# Minibinder variants against putative glutaredoxin.1

The target is putative glutaredoxin.1 from Deinococci.

Target sequence: MITMYSTAWCSDCKATKMALERLGLSYTEIDIDQHPEGERLVLEANAGRRSVPTLVYAGQAASMSRFSVKKLQEWLEQVGLLEAARS

Starting binder sequence: NEDERMERLAKLYLEHPDAFVESLRNASKEEREEIMHVFLAAMEYAFDRSDEETKEKIRKLFRAVRKVLEEHGEIEDEEYDNFNFEWEAFVQ

Backbone model:
């Protein structure tokens, strides 16, 4: 299960969610403004930067700030989920 | 605060849409990318917080912005994947 750490008004977060949904990939969303432990994870994963969205799967984290389909696909390949996604 | 900044930017873009669109059209490619990043944050803040009349203004502005990207041949650039998804959410 992919976990997405986000905020409420985040265009990159919305784009990332829509892209995951089109690829048929499930995710859980955590709002870091409401969850201090999630915010801490985001800061740790991003060298102290509060970068959203941040995706986590199987202990591997990556920021999708300045979202692109290419960045998402590269991360999905890295964590072994790209073959599960279908157009 | 950041919420107030987003609200002020959204109002500015929606009160002066032709001026915004023209500045976007005349910007360099790199400037356009940064302007669009800020624009999308403001519209994401504003859309669900807006009444239907204002939502329609946002849709109209998105249509004009899309035309600018098409005129420059940039609509399929990876830098605008977020715009294309927001377009589908707000306009489609």
């Amino acid at each position: 299960m992919i976990t997405m750490y986000s905020t409420a008004w985040c265009s990159d977060c919305k784009a990332t969610k829509m892209a995951l949904e089109r690829l048929g990939l499930s995710y859980t969303e955590i709002d870091i403004d409401q969850h201090p432990e999630g915010e801490r994870l985001v800061l740790e994963a991003n060298a102290g930067r509060r970068s959203v969205p941040t995706l986590v799967y199987a202990g591997q984290a990556a920021s999708m700030s300045r979202f692109s389909v290419k960045k998402l696909q590269e991360w999905l390949e890295q964590v072994g989920l790209l073959e599960a996604a279908r157009s | 605060n950041e919420d107030e900044r987003m609200e002020r930017l959204a109002k500015l873009y929606l009160e002066h849409p032709d001026a915004f669109v023209e500045s976007l059209r005349n910007a360099s490619k790199e400037e356009r990318e940064e302007i669009m990043h800020v624009f999308l944050a403001a519209m994401e803040y504003a859309f669900d917080r807006s009444d239907e009349e204002t939502k329609e203004k946002i849709r109209k502005l998105f249509r004009a912005v899309r035309k600018v990207l098409e005129e420059h041949g940039e609509i399929e650039d990876e830098e605008y994947d977020n715009f294309n998804f927001e377009w589908e959410a707000f306009v489609q």

All structures and effects described here are predictions from a structural model, plausible but not verified by experiment.

## Helix 5 and its neighbours

The first variant carries tyrosine in place of the binder's Phe90, a helix 5 residue that grazes target Lys14. Modelling suggests that the binder loses affinity, so the starting design remains the parent, the best design so far on which each variant is built. The variant has no reliable pose, and the faint original contact does not explain the loss.

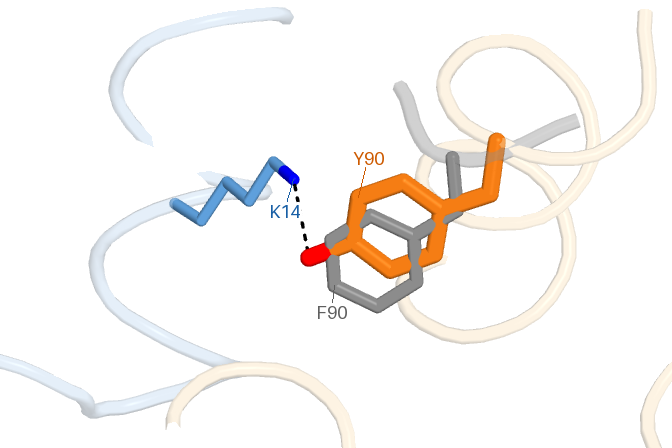
Tyrosine (orange) in place of Phe90 (gray), with target Lys14 in blue. Dashes in these pictures mark polar contacts in a single prediction; the text counts only contacts that most of the models share.

Phenylalanine in place of Glu86 alters a helix 5 residue that rests against target Ser11. Judged against the parent, it confers greatly diminished predicted binding and is dropped. No dependable complex emerges; a rigid aromatic ring may be too bulky here.

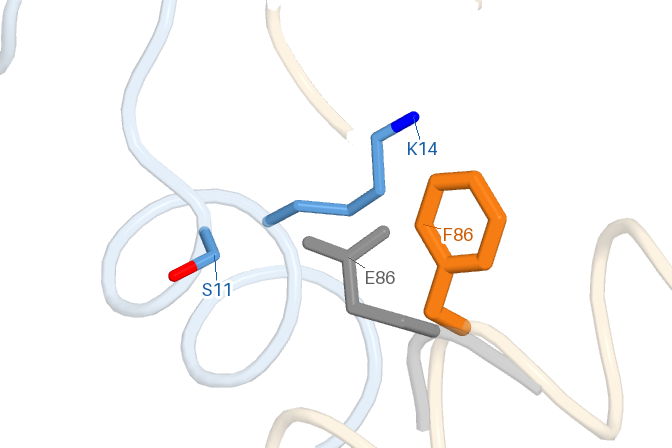
Phenylalanine in place of Glu86, overlaid on the parent's pose, with target Ser11 and Lys14.

Arginine in place of Glu88, also on helix 5, changes the salt-bridge partner of target Arg22. This sequence is predicted to bind far more loosely and is set aside. Its placement is uncertain, but the charge reversal probably turns attraction into repulsion.

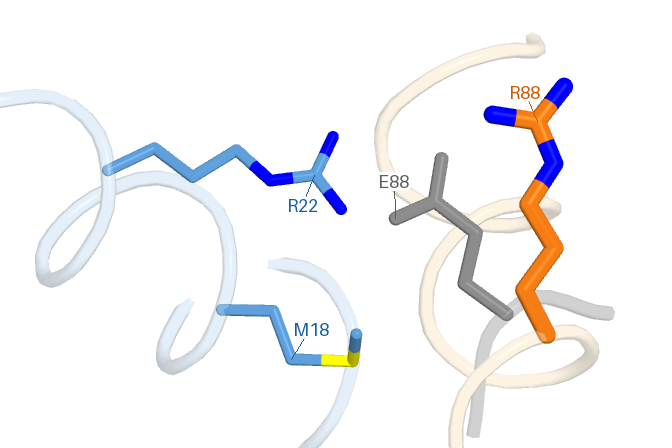
Arginine in place of Glu88, overlaid on the parent's pose, with target Met18 and Arg22.

The next variant has glutamine in place of Asp81, which lies on helix 5 against target Phe67, Ser68 and Val69 and hydrogen-bonds to the Val69 backbone. The computed effect on binding is a large reduction, and the parent stands. New contacts cannot be assigned, but a longer, neutral side chain plausibly fails to reproduce the short carboxylate's backbone bond.

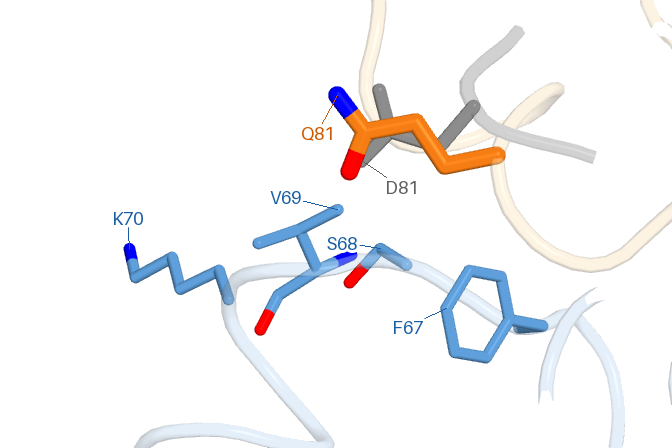
Glutamine in place of Asp81, overlaid on the parent's pose, with target Phe67, Ser68, Val69 and Lys70.

Histidine in place of Leu40 (helix 3) comes with arginine in place of Ala89 (helix 5). Leu40 brushes target Ser11, and Ala89 lightly touches target Lys14 and Met18. Modelling suggests a large loss of affinity, and neither mutation is kept. The pose is unresolved. Arginine could crowd the target and repel its Lys14, although the histidine may also be responsible.

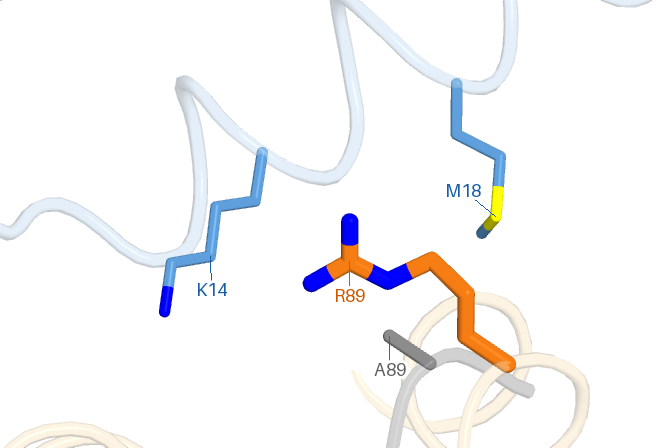
Arginine in place of Ala89, with target Lys14 and Met18.

Another pair puts aspartate in place of Glu30 (helix 3) and leucine in place of Asn82 (helix 5). Glu30 has no consistent target contact, whereas Asn82 hydrogen-bonds to target Asp12. The pair confers diminished predicted binding and is dropped. The model finds no trustworthy pose. Leucine may fit poorly beside the target's carboxylate, but its effect is not isolated.

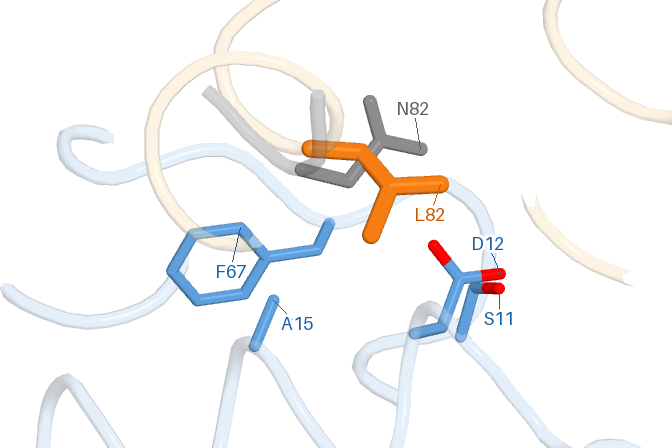
Leucine in place of Asn82, with target Ser11, Asp12, Ala15 and Phe67.

Arginine in place of Glu78 changes a binder loop residue that hydrogen-bonds to target Ser68 and lies against both it and Lys70. The sequence is expected to bind much more loosely, leaving the parent unchanged. Its binding geometry is unclear, though a positive charge near target Lys70 is a likely liability.

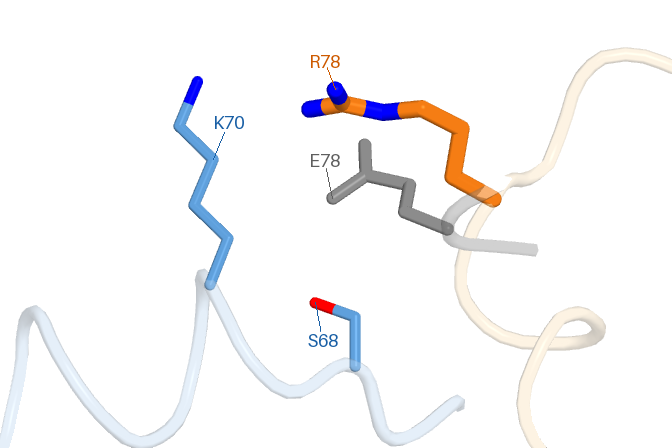
Arginine in place of Glu78, with target Ser68 and Lys70.

Tyrosine in place of Asn82 changes only the hydrogen-bond partner of target Asp12. The modelled effect on binding is a large reduction, and the mutation is not retained. Without a reliable pose, one can only infer that the ring needs more room than this site offers.

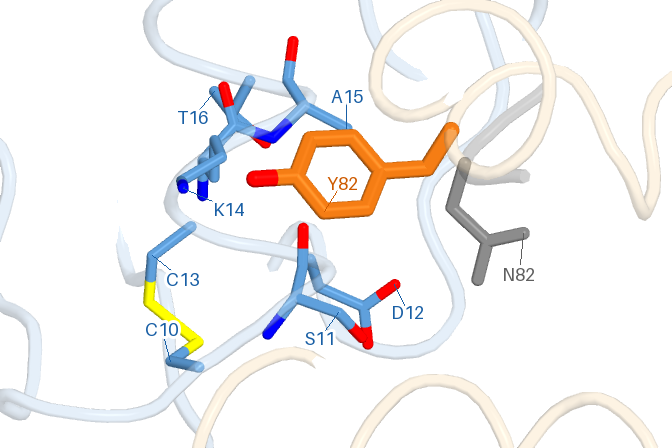
Tyrosine in place of Asn82, overlaid on the parent's pose, with target residues Cys10 through Thr16.

Leucine in place of both Glu78 and Asp81 alters the two acids facing the target stretch from Phe67 to Lys70. Modelling suggests that the binder loses much affinity, and the parent is kept. The complex is poorly defined. Leucine side chains cannot hydrogen-bond to target Ser68 or the Val69 backbone, which may explain the result, though the two contributions cannot be separated.

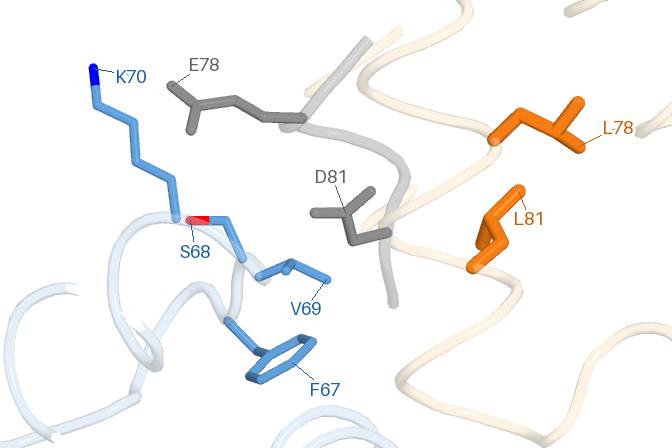
Leucine in place of both Glu78 and Asp81, overlaid on the parent's pose, with target Phe67 through Lys70.

## Helices 3 and 5 around target Ser11

Asparagine in place of Ala41 lengthens a helix 3 residue that only just reaches target Trp9 and Ser11. It confers greatly improved predicted binding, and this variant becomes the parent. Asn41 lies against target Trp9 and hydrogen-bonds to the Ser11 backbone. Elsewhere, binder Phe85 gains contact with target Val69, and binder Glu86 gains a hydrogen bond to target Ser11. The amide apparently fills an underused space while satisfying a backbone polar group, which may also help seat helix 5.

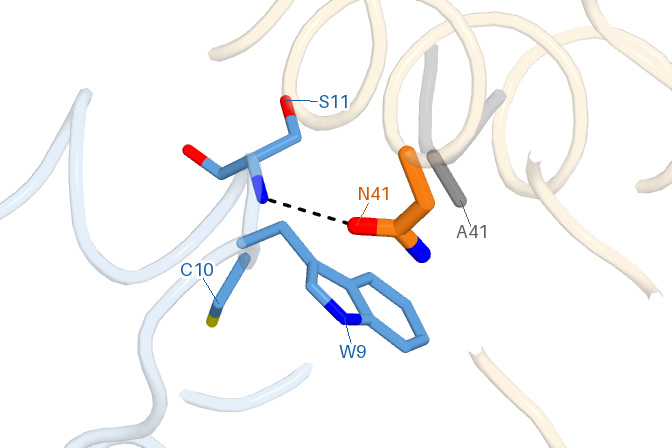
Asparagine in place of Ala41, with target Trp9, Cys10 and Ser11.

Alanine in place of Asn82 removes the amide that bonds to target Asp12. The sequence is predicted to bind more tightly and becomes the parent. Ala82 only skims target Asp12, Ala15 and Phe67, while target Ser11 gains a hydrogen bond from binder Asn41 and loses the one from Glu86. Taken with the leucine and tyrosine variants, this suggests that small size matters more at position 82 than a hydrogen bond.

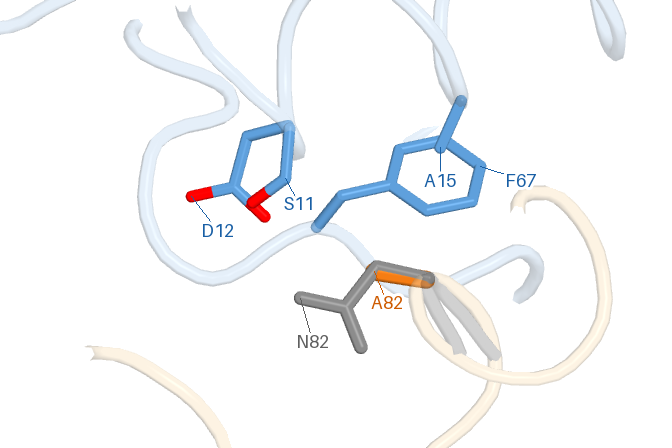
Alanine in place of Asn82, with target Ser11, Asp12, Ala15 and Phe67.

Asparagine in place of Glu44 (helix 3) is combined with leucine in place of Glu86. In the parent, Glu44 touches target Trp9 and forms a salt bridge with Lys14, while Glu86 rests on target Ser11 and Lys14. The computed effect on binding is an improvement, and both mutations are carried forward.

Asn44 hydrogen-bonds to the backbone of target Trp9 and Cys10 and touches Ser11, and Leu86 lies against target Lys14. Binder Tyr45 gains contact with target Ala8, while binder Asp3 loses its hydrogen bond to target Trp9 and sits near the like-charged target Asp33. The backbone bonds may outweigh the lost salt bridge, and leucine, smaller than phenylalanine, may suit the lysine's aliphatic stem. Neither mutation can be credited alone.

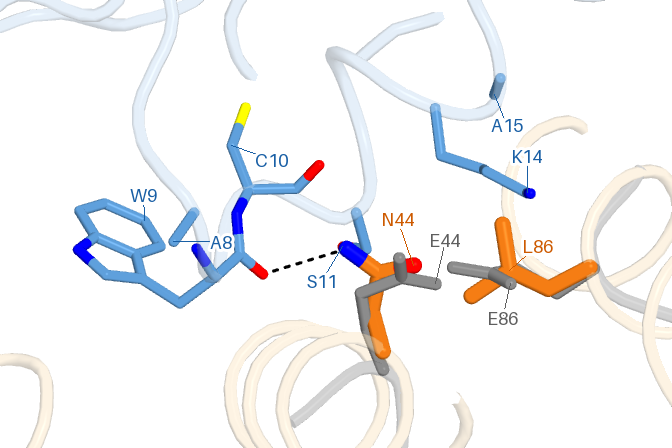
Asparagine in place of Glu44 and leucine in place of Glu86, with target Ala8 through Ser11, Lys14 and Ala15.

## Helices 1 and 3 at target Trp9 and Arg66

Methionine in place of Tyr45 changes a helix 3 residue that sits against target Ala8 and Trp9. Modelling suggests that the binder retains about the same affinity, and the parent keeps tyrosine. Methionine touches the same residues, so nonpolar contact here seems not to require a ring.

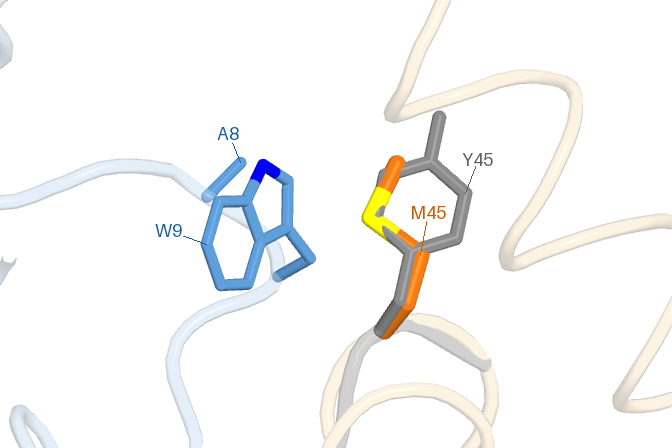
Methionine in place of Tyr45, with target Ala8 and Trp9.

Methionine in place of Glu2 (helix 1) accompanies tyrosine in place of Phe90. Glu2 leans on target Trp9, and Phe90 has no persistent target contact in this parent. The pair confers essentially no change in predicted binding and is not adopted. Met2 still meets target Trp9, and Tyr90 finds no steady partner. The earlier cost of this tyrosine may depend on the parent or be offset by methionine; the contacts do not settle which.

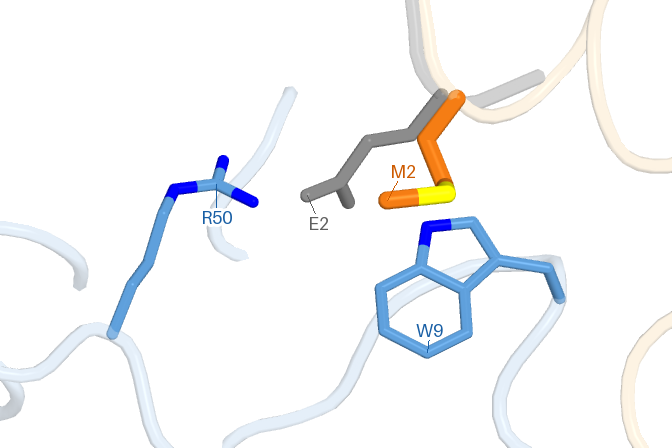
Methionine in place of Glu2, with target Trp9 and Arg50.

Isoleucine in place of Met6 alters another helix 1 contact with target Trp9. The sequence is predicted to bind about as tightly as the parent, which is retained. Isoleucine also rests on the tryptophan, suggesting that either hydrophobic shape serves.

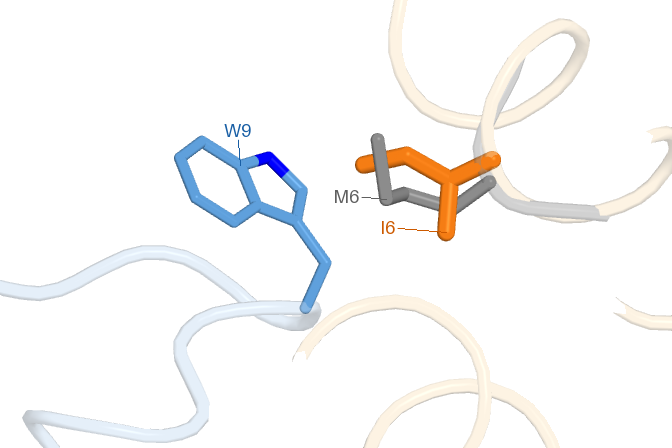
Isoleucine in place of Met6, with target Trp9.

Tryptophan in place of His37 enlarges a helix 3 residue that lies against target Arg66 and hydrogen-bonds to it. The modelled effect on binding is roughly neutral, and histidine stays. Trp37 still contacts target Arg66 but hydrogen-bonds to target Asp12 instead, and binder Glu2 comes near the like-charged target Asp33. One polar contact appears to be traded for another of similar value.

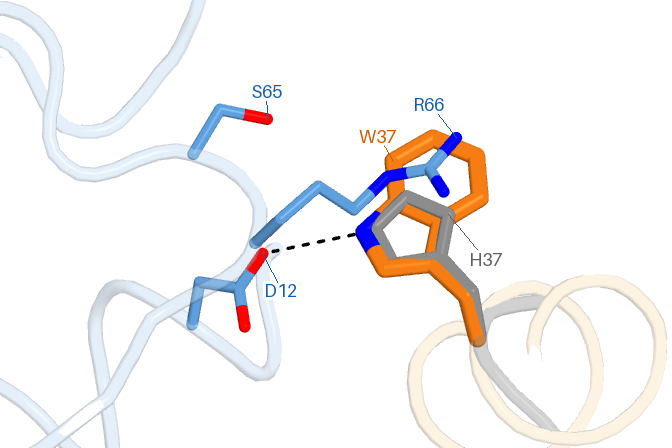
Tryptophan in place of His37, with target Asp12, Ser65 and Arg66.

## The whole interface

The best design carries asparagine in place of both Ala41 and Glu44, alanine in place of Asn82, and leucine in place of Glu86. It is predicted to bind far better than the starting design, and its interface is modelled with confidence.

Final binder sequence: NEDERMERLAKLYLEHPDAFVESLRNASKEEREEIMHVFLNAMNYAFDRSDEETKEKIRKLFRAVRKVLEEHGEIEDEEYDAFNFLWEAFVQ

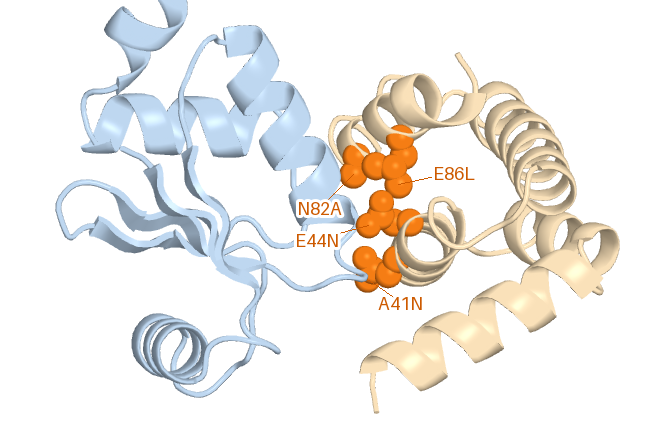
The final complex, with the target in pale blue, the binder in pale orange and the side chains that differ from the start as orange spheres.

The predictions favor short amides on helix 3 that hydrogen-bond to the target backbone from Trp9 to Ser11. Asn41 has the clearest support, while Asn44 is supported only together with Leu86, which lies on target Lys14. They also favor a small residue at binder position 82 and the acids Glu78, Asp81 and Glu88, facing target Ser68, the Val69 backbone and Arg22, respectively.

Binder Phe85 covers a largely hydrophobic target patch that includes Ala15, Met18, Phe67 and Val69, and binder Glu34 pairs with target Arg66, although no variant tests either. Positions 6 and 45 accept the other hydrophobic side chains tried against target Trp9, and position 37 accepts histidine or tryptophan.

The predictions argue against arginine at binder positions 78 and 88, giving up the aspartate at 81, and aromatic bulk at 82 or 86. Histidine at 40 combined with arginine at 89 is also disfavored.